# A nanobody against the UPF0102 protein PTH_1707

The surface this nanobody covers on PTH_1707, a UPF0102 protein from Pelotomaculum thermopropionicum, is largely helical. Arginines and a serine lie alongside leucines and a tryptophan, bordered by loops and a strand whose backbone can form hydrogen bonds.

Target sequence: MADARKLLGRMGEEAAARYLEKKGCRILSRNHCCRLGELDLVVSDGDVLVFVEVRARTGEEYGLAQESITGRKKSRLRLLAWQYLKEKGKTGSMCRFDVIAVLFDREGRVKRLEHFENAF

Starting nanobody: EVQLVESGGGVVQPGGSLRLSCAASGFTISSYDMYWYRQAAGIERELIASITSDGSTYYVDSVKGRFTISRDNSENTMYLQMNSLRAEDTGLYYCATIMWRSGRLIDVWGQGTLVTVSS

Predicted starting complex, target first:
Amino acid sequence: MADARKLLGRMGEEAAARYLEKKGCRILSRNHCCRLGELDLVVSDGDVLVFVEVRARTGEEYGLAQESITGRKKSRLRLLAWQYLKEKGKTGSMCRFDVIAVLFDREGRVKRLEHFENAF
Amino acid sequence: EVQLVESGGGVVQPGGSLRLSCAASGFTISSYDMYWYRQAAGIERELIASITSDGSTYYVDSVKGRFTISRDNSENTMYLQMNSLRAEDTGLYYCATIMWRSGRLIDVWGQGTLVTVSS
């Protein structure tokens, strides 16, 4: 129930991290938390800092790419990214926001992974 | 050049109300997520409310139900209606946005408007 949803989220983040590493990105942070919320993944793609929101679903769902992040969630993610940059002394760095949608089968294997660069 | 200018601060008794304004120039307010921050003496600025470009709102627990963020796109102005004010609400109030410019995030702030809640 609540534990199953948390597990699915962690599985999605792990799958996204492995995918990004295979693409040559370096993982800088996982689940970066502060008072305002959490950034799922922060990676470097060369000199560009990429803030990645991960969406994980089971095999019954269509339209993973069609689910939009709400305006409130986008606002929160931009603020969290700004705070991350301040904390790391990287204000002024090139950055972007990506979404990775991961669809799992019933055995917990990745059925489909979609990466949306510059998603918002 | 982008600019934010707050107004509407002042002295008010506990339980009173104030409406703050944040006038924007150099950009269209409806295209950006907008924020209200508060800074009490000796404390760092803290986010208290936000409104996204599509109109979704967020409030911290300490102001939820008492404060209302809104905007008037025709006046390019954001507002903060503050009701049931408490002494703890005293501080400098800033409006802000975070812009995406040339692949970088930059913050834009107003100068702040002072709100004093005292009997």
């Amino acid at each position: 129930m609540a534990d199953a949803r948390k597990l699915l989220g962690r599985m999605g983040e792990e799958a996204a991290a492995r995918y990004l590493e295979k693409k040559g990105c370096r993982i800088l942070s996982r689940n970066h938390c502060c008072r305002l919320g959490e950034l799922d993944l922060v990676v470097s793609d060369g000199d560009v800092l990429v803030f990645v929101e991960v969406r994980a679903r089971t095999g019954e769902e269509y339209g993973l790419a069609q689910e939009s992040i709400t305006g409130r969630k986008k606002s929160r993610l931009r603020l969290l990214a700004w705070q991350y940059l301040k904390e790391k002394g990287k204000t002024g760095s090139m950055c972007r926001f990506d979404v990775i949608a991961v669809l799992f089968d019933r055995e917990g294997r990745v059925k489909r992974l979609e990466h949306f660069e510059n998603a918002f | 050049e982008v600019q934010l200018v707050e107004s509407g601060g002042g002295v008010v008794q506990p339980g009173g109300s104030l409406r703050l304004s944040c006038a924007a120039s150099g950009f269209t307010i409806s295209s950006y997520d907008m924020y209200w921050y508060r800074q009490a003496a000796g404390i760092e600025r803290e986010l208290i409310a936000s409104i996204t470009s599509d109109g979704s709102t967020y409030y911290v627990d300490s102001v939820k139900g008492r404060f209302t963020i809104s905007r008037d796109n025709s006046e390019n102005t954001m507002y903060l209606q503050m009701n049931s004010l408490r002494a703890e609400d005293t501080g400098l109030y800033y409006c802000a946005t975070i812009m995406w410019r040339s692949g970088r995030l930059i913050d834009v702030w107003g100068q702040g408007t002072l709100v004093t809640v005292s009997s």

Numbering is sequential along each chain and follows no antibody scheme. Of the binder's three recognition loops, CDR1 and CDR2 initially meet the target between Gly71 and Leu79, while CDR3 covers target Trp82 and the strand around Cys95. All structures and outcomes here are computed, and none has been checked by experiment. Each mutant carries replacements in the template, the best binder so far.

## S50M/I98M

Predicted affinity increases. In CDR2, Met50 reaches target Leu79, where serine has no stable contact. In CDR3, Met98 keeps isoleucine's contacts with target Leu79 and Trp82 and adds Arg78. Binder Tyr37 also gains a hydrogen bond to target Lys86. Longer, flexible side chains may fit the helix better, though neither can be credited alone. This mutant becomes the template.

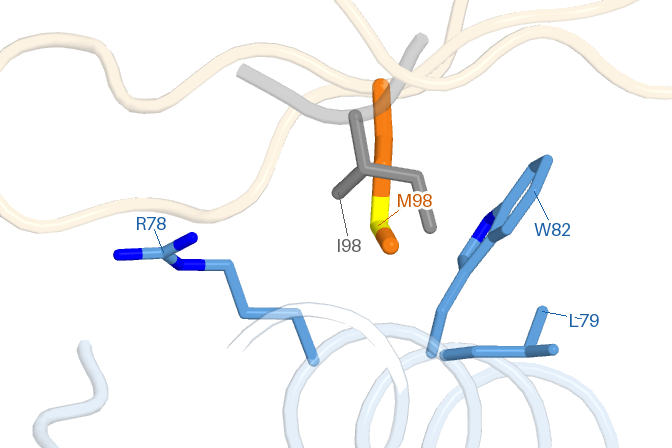
I98M beside target Arg78, Leu79 and Trp82, with the old side chain gray, the new one orange and target residues blue. Throughout, dashed lines are the polar contacts of just the one model drawn; only those that persist from model to model count as bonds in the text.

## Y35D/T52A/Y58F

This mutant scores far below the template and has no reliable binding mode. In the template, Tyr35 of CDR1 lies against target Leu79 and Trp82, while binder Thr52 and Tyr58 make little contact. Putting a small, charged aspartate against that nonpolar patch is the likeliest cause.

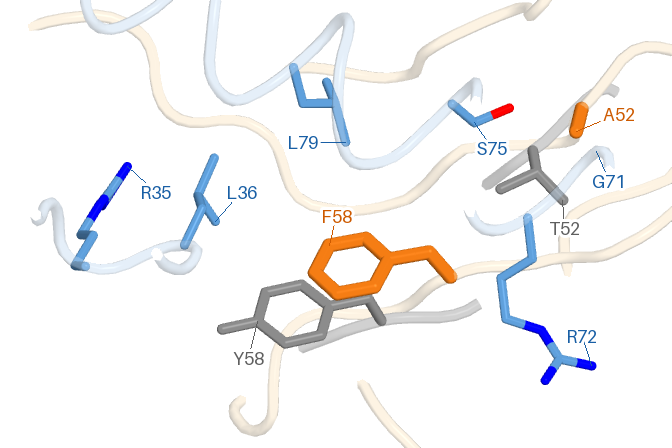
Y58F and T52A near target Leu36, Gly71, Arg72 and Ser75.

## Y35F

Removing just the tyrosine hydroxyl is predicted to impair binding severely, and no dependable complex emerges. Phenylalanine should still be able to cover target Leu79 and Trp82, so the template's contacts do not explain the loss. Tyr35's hydrogen bonding to target Ser75 in the starting design suggests a polar role.

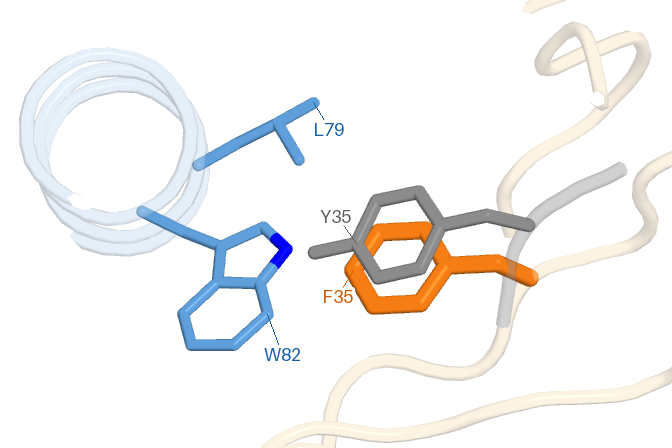
Y35F beside target Leu79 and Trp82.

## D33E/S56V/T97I

Predicted affinity decreases sharply. Glu33 keeps aspartate's hydrogen bond to target Ser75 and adds a salt bridge to Arg78, Val56 sits more firmly on target Arg72, and binder Ile97 has no lasting partner. Elsewhere, binder Tyr37 and Asp107 lose hydrogen bonds to target Lys86 and Trp82. These mixed changes do not readily explain so large a drop.

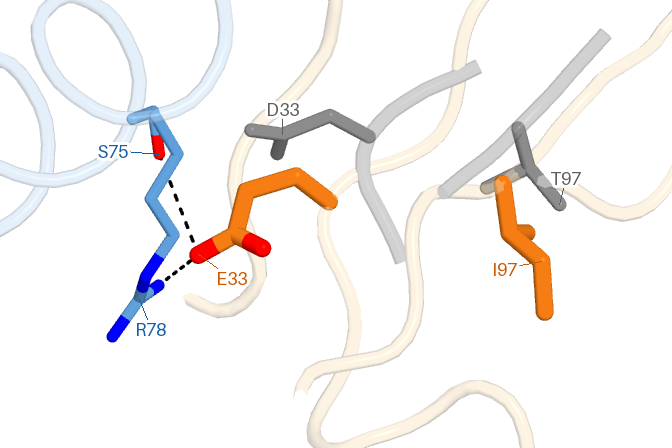
D33E and T97I with target Ser75 and Arg78.

## D33S

Serine at this CDR1 position is expected to reduce affinity greatly. The template's Asp33 hydrogen-bonds to target Ser75, whereas the mutant cannot be placed with confidence. Serine is shorter and neutral, so the carboxylate's reach or charge probably matters beside this arginine-rich helix.

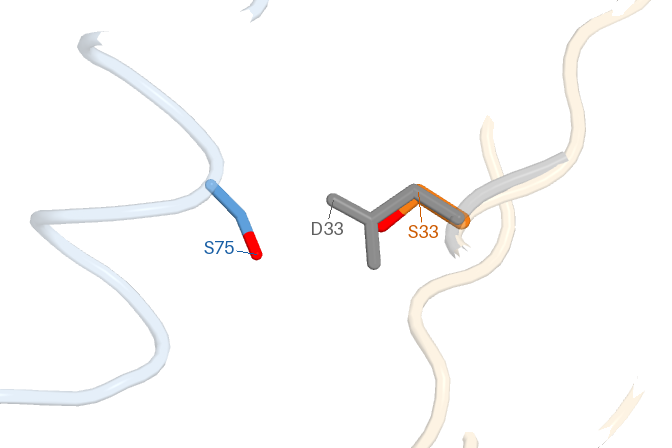
D33S, overlaid on the template's pose, near target Ser75.

## T57D/M98L/L105M

Together these replacements are predicted to improve binding. Position 57, previously without a partner, forms a backbone hydrogen bond with target Arg72, and Leu98 preserves methionine's contacts. Met105 keeps target Trp82 and Leu85 and adds Arg78, Cys95 and Phe97, perhaps because its flexible chain fits between helix and strand. Binder Asp33 regains its salt bridge to target Arg78, although Tyr37 disengages. All three replacements enter the template.

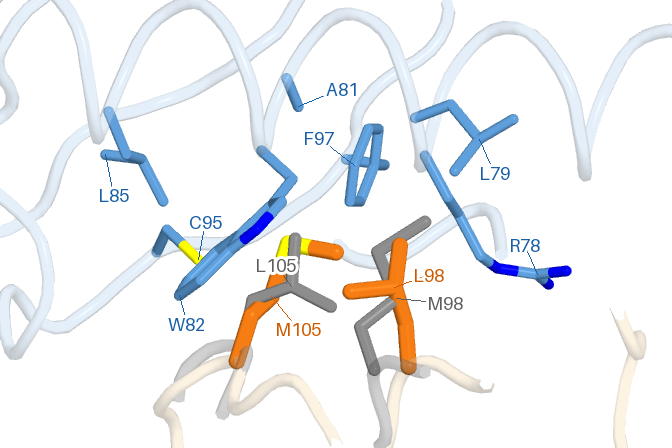
L105M and M98L among target Arg78, Leu79, Trp82, Leu85, Cys95 and Phe97.

## M50S/L98I/M105F

The combination scores far below the template, with no trustworthy pose. Ser50 and Ile98 restore starting residues that allow a modelled complex, so suspicion falls on Phe105. Its rigid ring may not fit where methionine lies among target Trp82, Leu85 and Phe97.

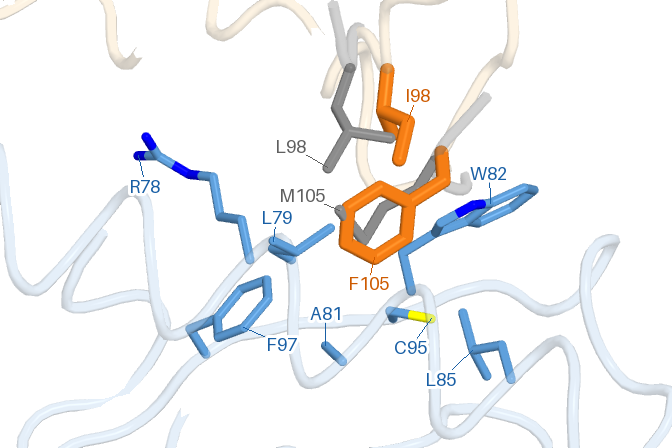
M105F and L98I near target Leu79, Trp82, Leu85 and Phe97.

## Y58R/G103T

Predicted affinity decreases. Tyr58 rests against target Arg72, while Arg58 only grazes it and may suffer charge repulsion. In CDR3, Thr103 retains glycine's backbone hydrogen bond to target Cys95 and adds contact with Met94. Binder Tyr35, however, loses its bond to target Ser75. Either replacement could be responsible.

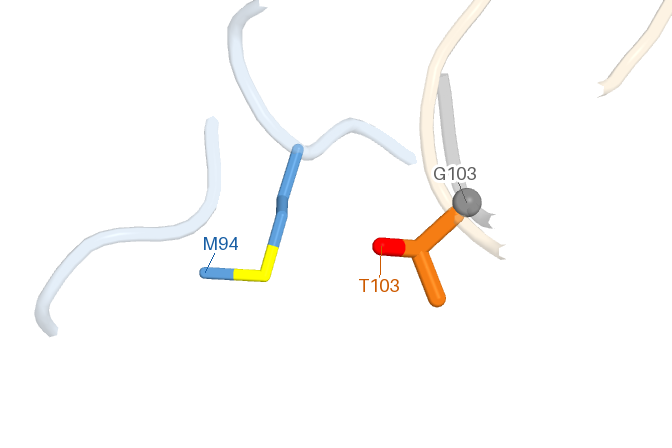
G103T beside target Met94.

## R104N/M105T/I106W

Changing this CDR3 segment is expected to reduce affinity drastically, and the binding mode becomes uncertain. Arg104 normally hydrogen-bonds to the backbone of target Gly92 and lies along Met94, while Met105 spans helix and strand. The shorter replacements plausibly lack that reach, and Trp106 adds bulk where isoleucine only brushes the target.

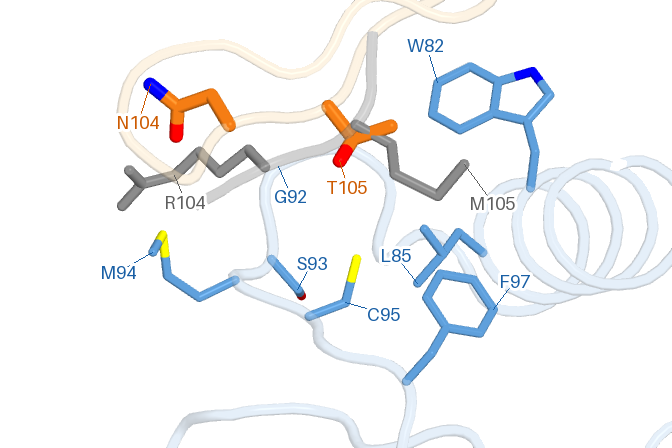
M105T and R104N near target Trp82, Gly92, Met94 and Phe97.

## D107M

This single CDR3 replacement is expected to enhance affinity. Aspartate both touches and hydrogen-bonds to target Trp82, and methionine keeps only the packing. A nonpolar neighbor may suit the indole ring better than a charge that must shed water. Binder Ser56 and Tyr58 also gain contacts with target Arg72 and Leu36, respectively. Met107 joins the template.

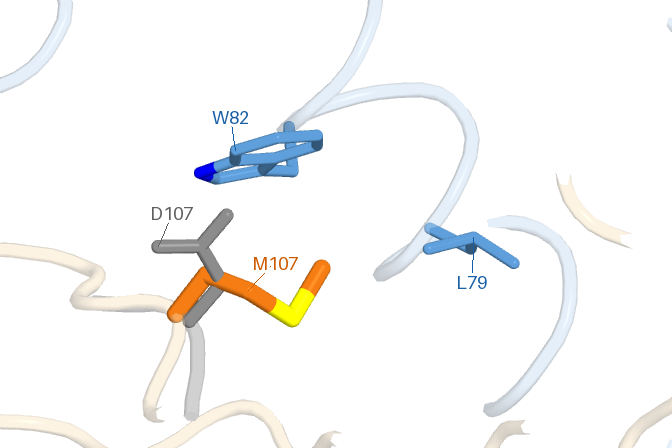
D107M beside target Leu79 and Trp82.

## M50L/G103I

The pair is predicted to impair binding. Leu50, like methionine, only skims the target helix. Ile103 keeps the backbone bond to target Cys95 and touches Met94, as threonine does. The added contact may not repay the loss of glycine's backbone freedom.

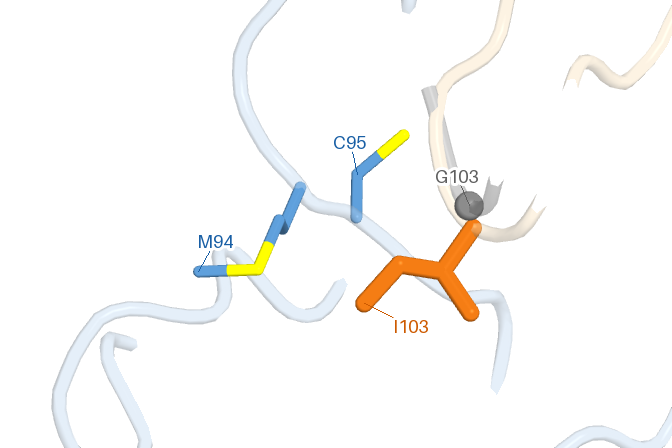
G103I beside target Met94 and Cys95.

## M50D/M107I

Predicted affinity is essentially unchanged. Asp50 exchanges glancing contacts for salt bridges with target Arg72 and Arg76, and Ile107 still covers target Trp82. The cost of dehydrating the charges may cancel their attraction, or the two replacements may offset each other. The template stays as it is.

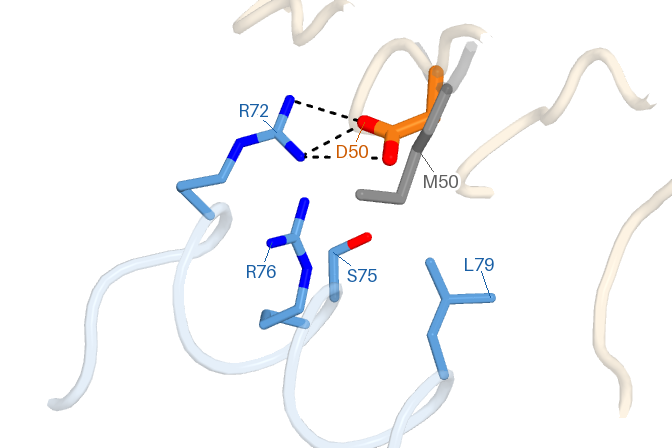
M50D among target Arg72, Ser75, Arg76 and Leu79.

## D33A/S56K/G103Q

This mutant scores below the template. Ala33 gives up the hydrogen bond to target Ser75 and the salt bridge to Arg78, a likely source of the loss. Lys56 maintains contact with target Arg72 but brings a like charge. Gln103 keeps the backbone bond and adds contact with target Met94.

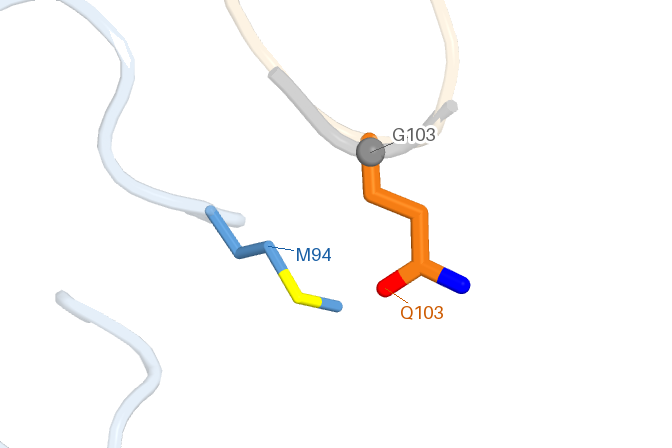
G103Q beside target Met94.

## M99L/R104N/M105D

Predicted affinity decreases steeply, leaving no reliable complex. Binder Met99 has no consistent contact to lose. Asp105, however, would put a charge against target Trp82, Cys95 and Phe97, and Asn104 may fall short of target Gly92.

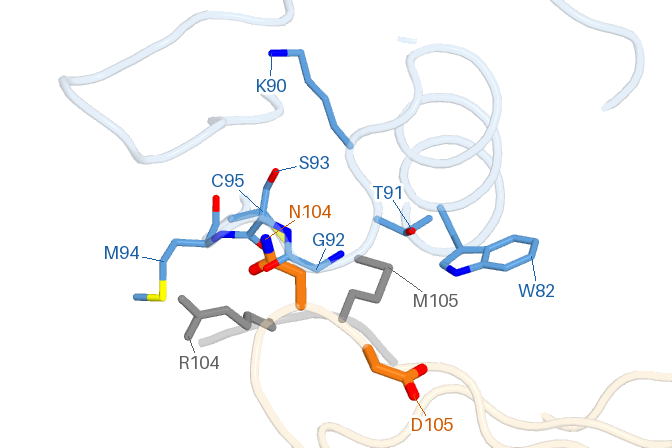
M105D and R104N, overlaid on the template's pose, near target Trp82, Gly92, Met94 and Cys95.

## I29F/W100L/M105L

These replacements are expected to reduce affinity. Trp100 in CDR3 lies against target Phe97, whereas Leu100 merely grazes Cys95, so lost aromatic packing is a plausible cause. Leu105 keeps methionine's partners and adds target Ala81 and Leu85. Position 29 makes no steady contact in either form.

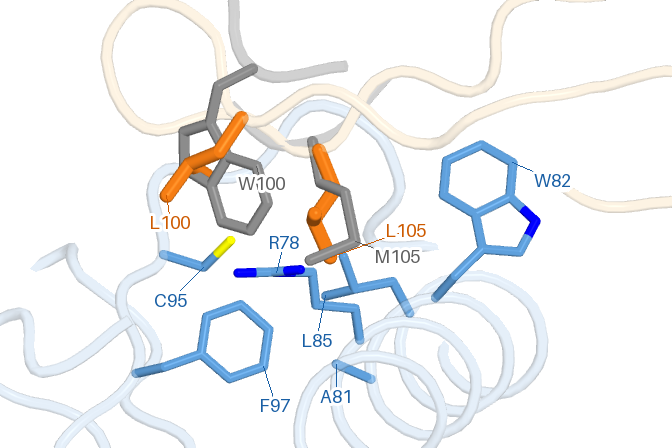
M105L and W100L among target Ala81, Trp82, Leu85, Cys95 and Phe97.

## D33N/M107W

The mutant scores far below the template, and its placement is uncertain. Asn33 resembles aspartate in shape but cannot form the salt bridge to target Arg78. Trp107 may also crowd target Trp82 where methionine fits. The two effects cannot be separated.

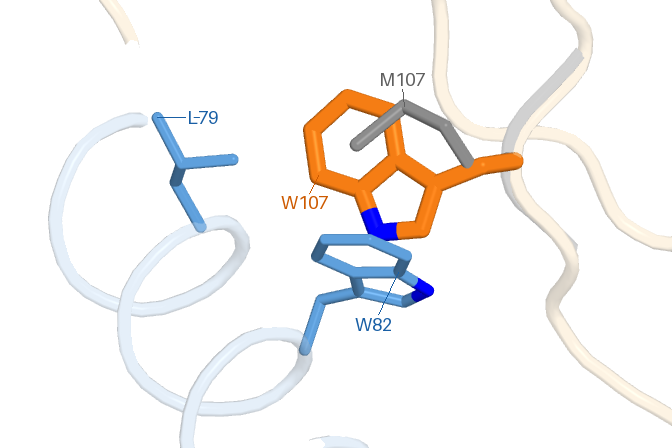
M107W, overlaid on the template's pose, near target Leu79 and Trp82.

## W100L

Alone, this replacement is predicted to impair binding severely. Leucine again loses target Phe97 and scarcely reaches Cys95, and new CDR2 contacts with target Gly71 and Arg72 do not compensate. The broad indole seems needed to cover the strand. The milder loss in I29F/W100L/M105L suggests that its other replacements partly cushion the change.

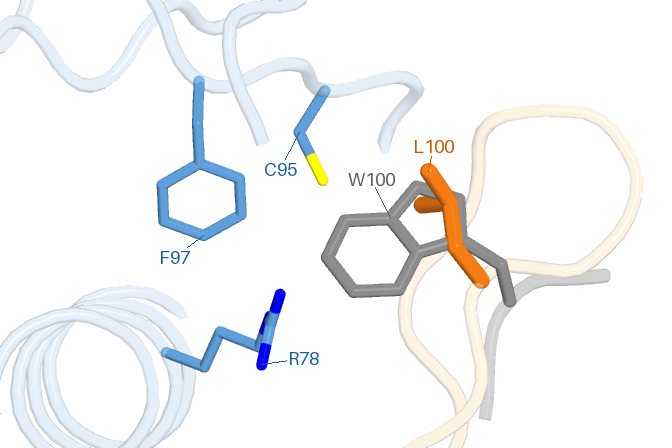
W100L near target Arg78, Cys95 and Phe97.

## S50M/T57D/I98L/L105M/D107M

The best design is the template produced by D107M. It carries these five replacements, and its predicted affinity is far above that of the starting nanobody, although confidence in the modelled interface is only moderate.

Final sequence: EVQLVESGGGVVQPGGSLRLSCAASGFTISSYDMYWYRQAAGIERELIAMITSDGSDYYVDSVKGRFTISRDNSENTMYLQMNSLRAEDTGLYYCATLMWRSGRMIMVWGQGTLVTVSS

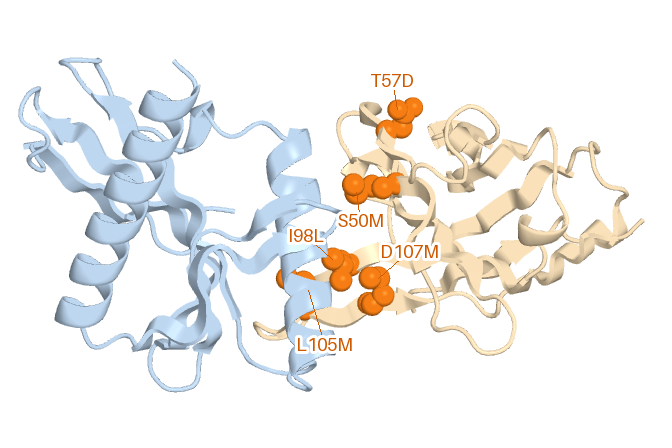
The final complex, with the target pale blue, the binder pale orange and side chains that differ from the start as orange spheres.

## What this target wants from a binder

Around target Ser75, Arg78 and Leu79, the predictions favor aspartate at binder position 33 and tyrosine, with its hydroxyl, at 35. Around target Trp82 they favor aliphatic side chains, such as the binder's Leu98, Met105 and Met107. Along the strand and adjoining loop, binder Trp100 covers target Phe97, Gly103 pairs with the backbone of target Cys95, and Arg104 reaches target Gly92. Binder position 50 appears more permissive.

The clearest replacements to avoid are D33S, Y35F and W100L, each strongly unfavorable alone in the predictions. Combined mutants also argue, less directly, against a side chain at 103, a polar or aromatic residue at 105, and positive charge near target Arg72. Additional contacts do not by themselves ensure higher predicted affinity.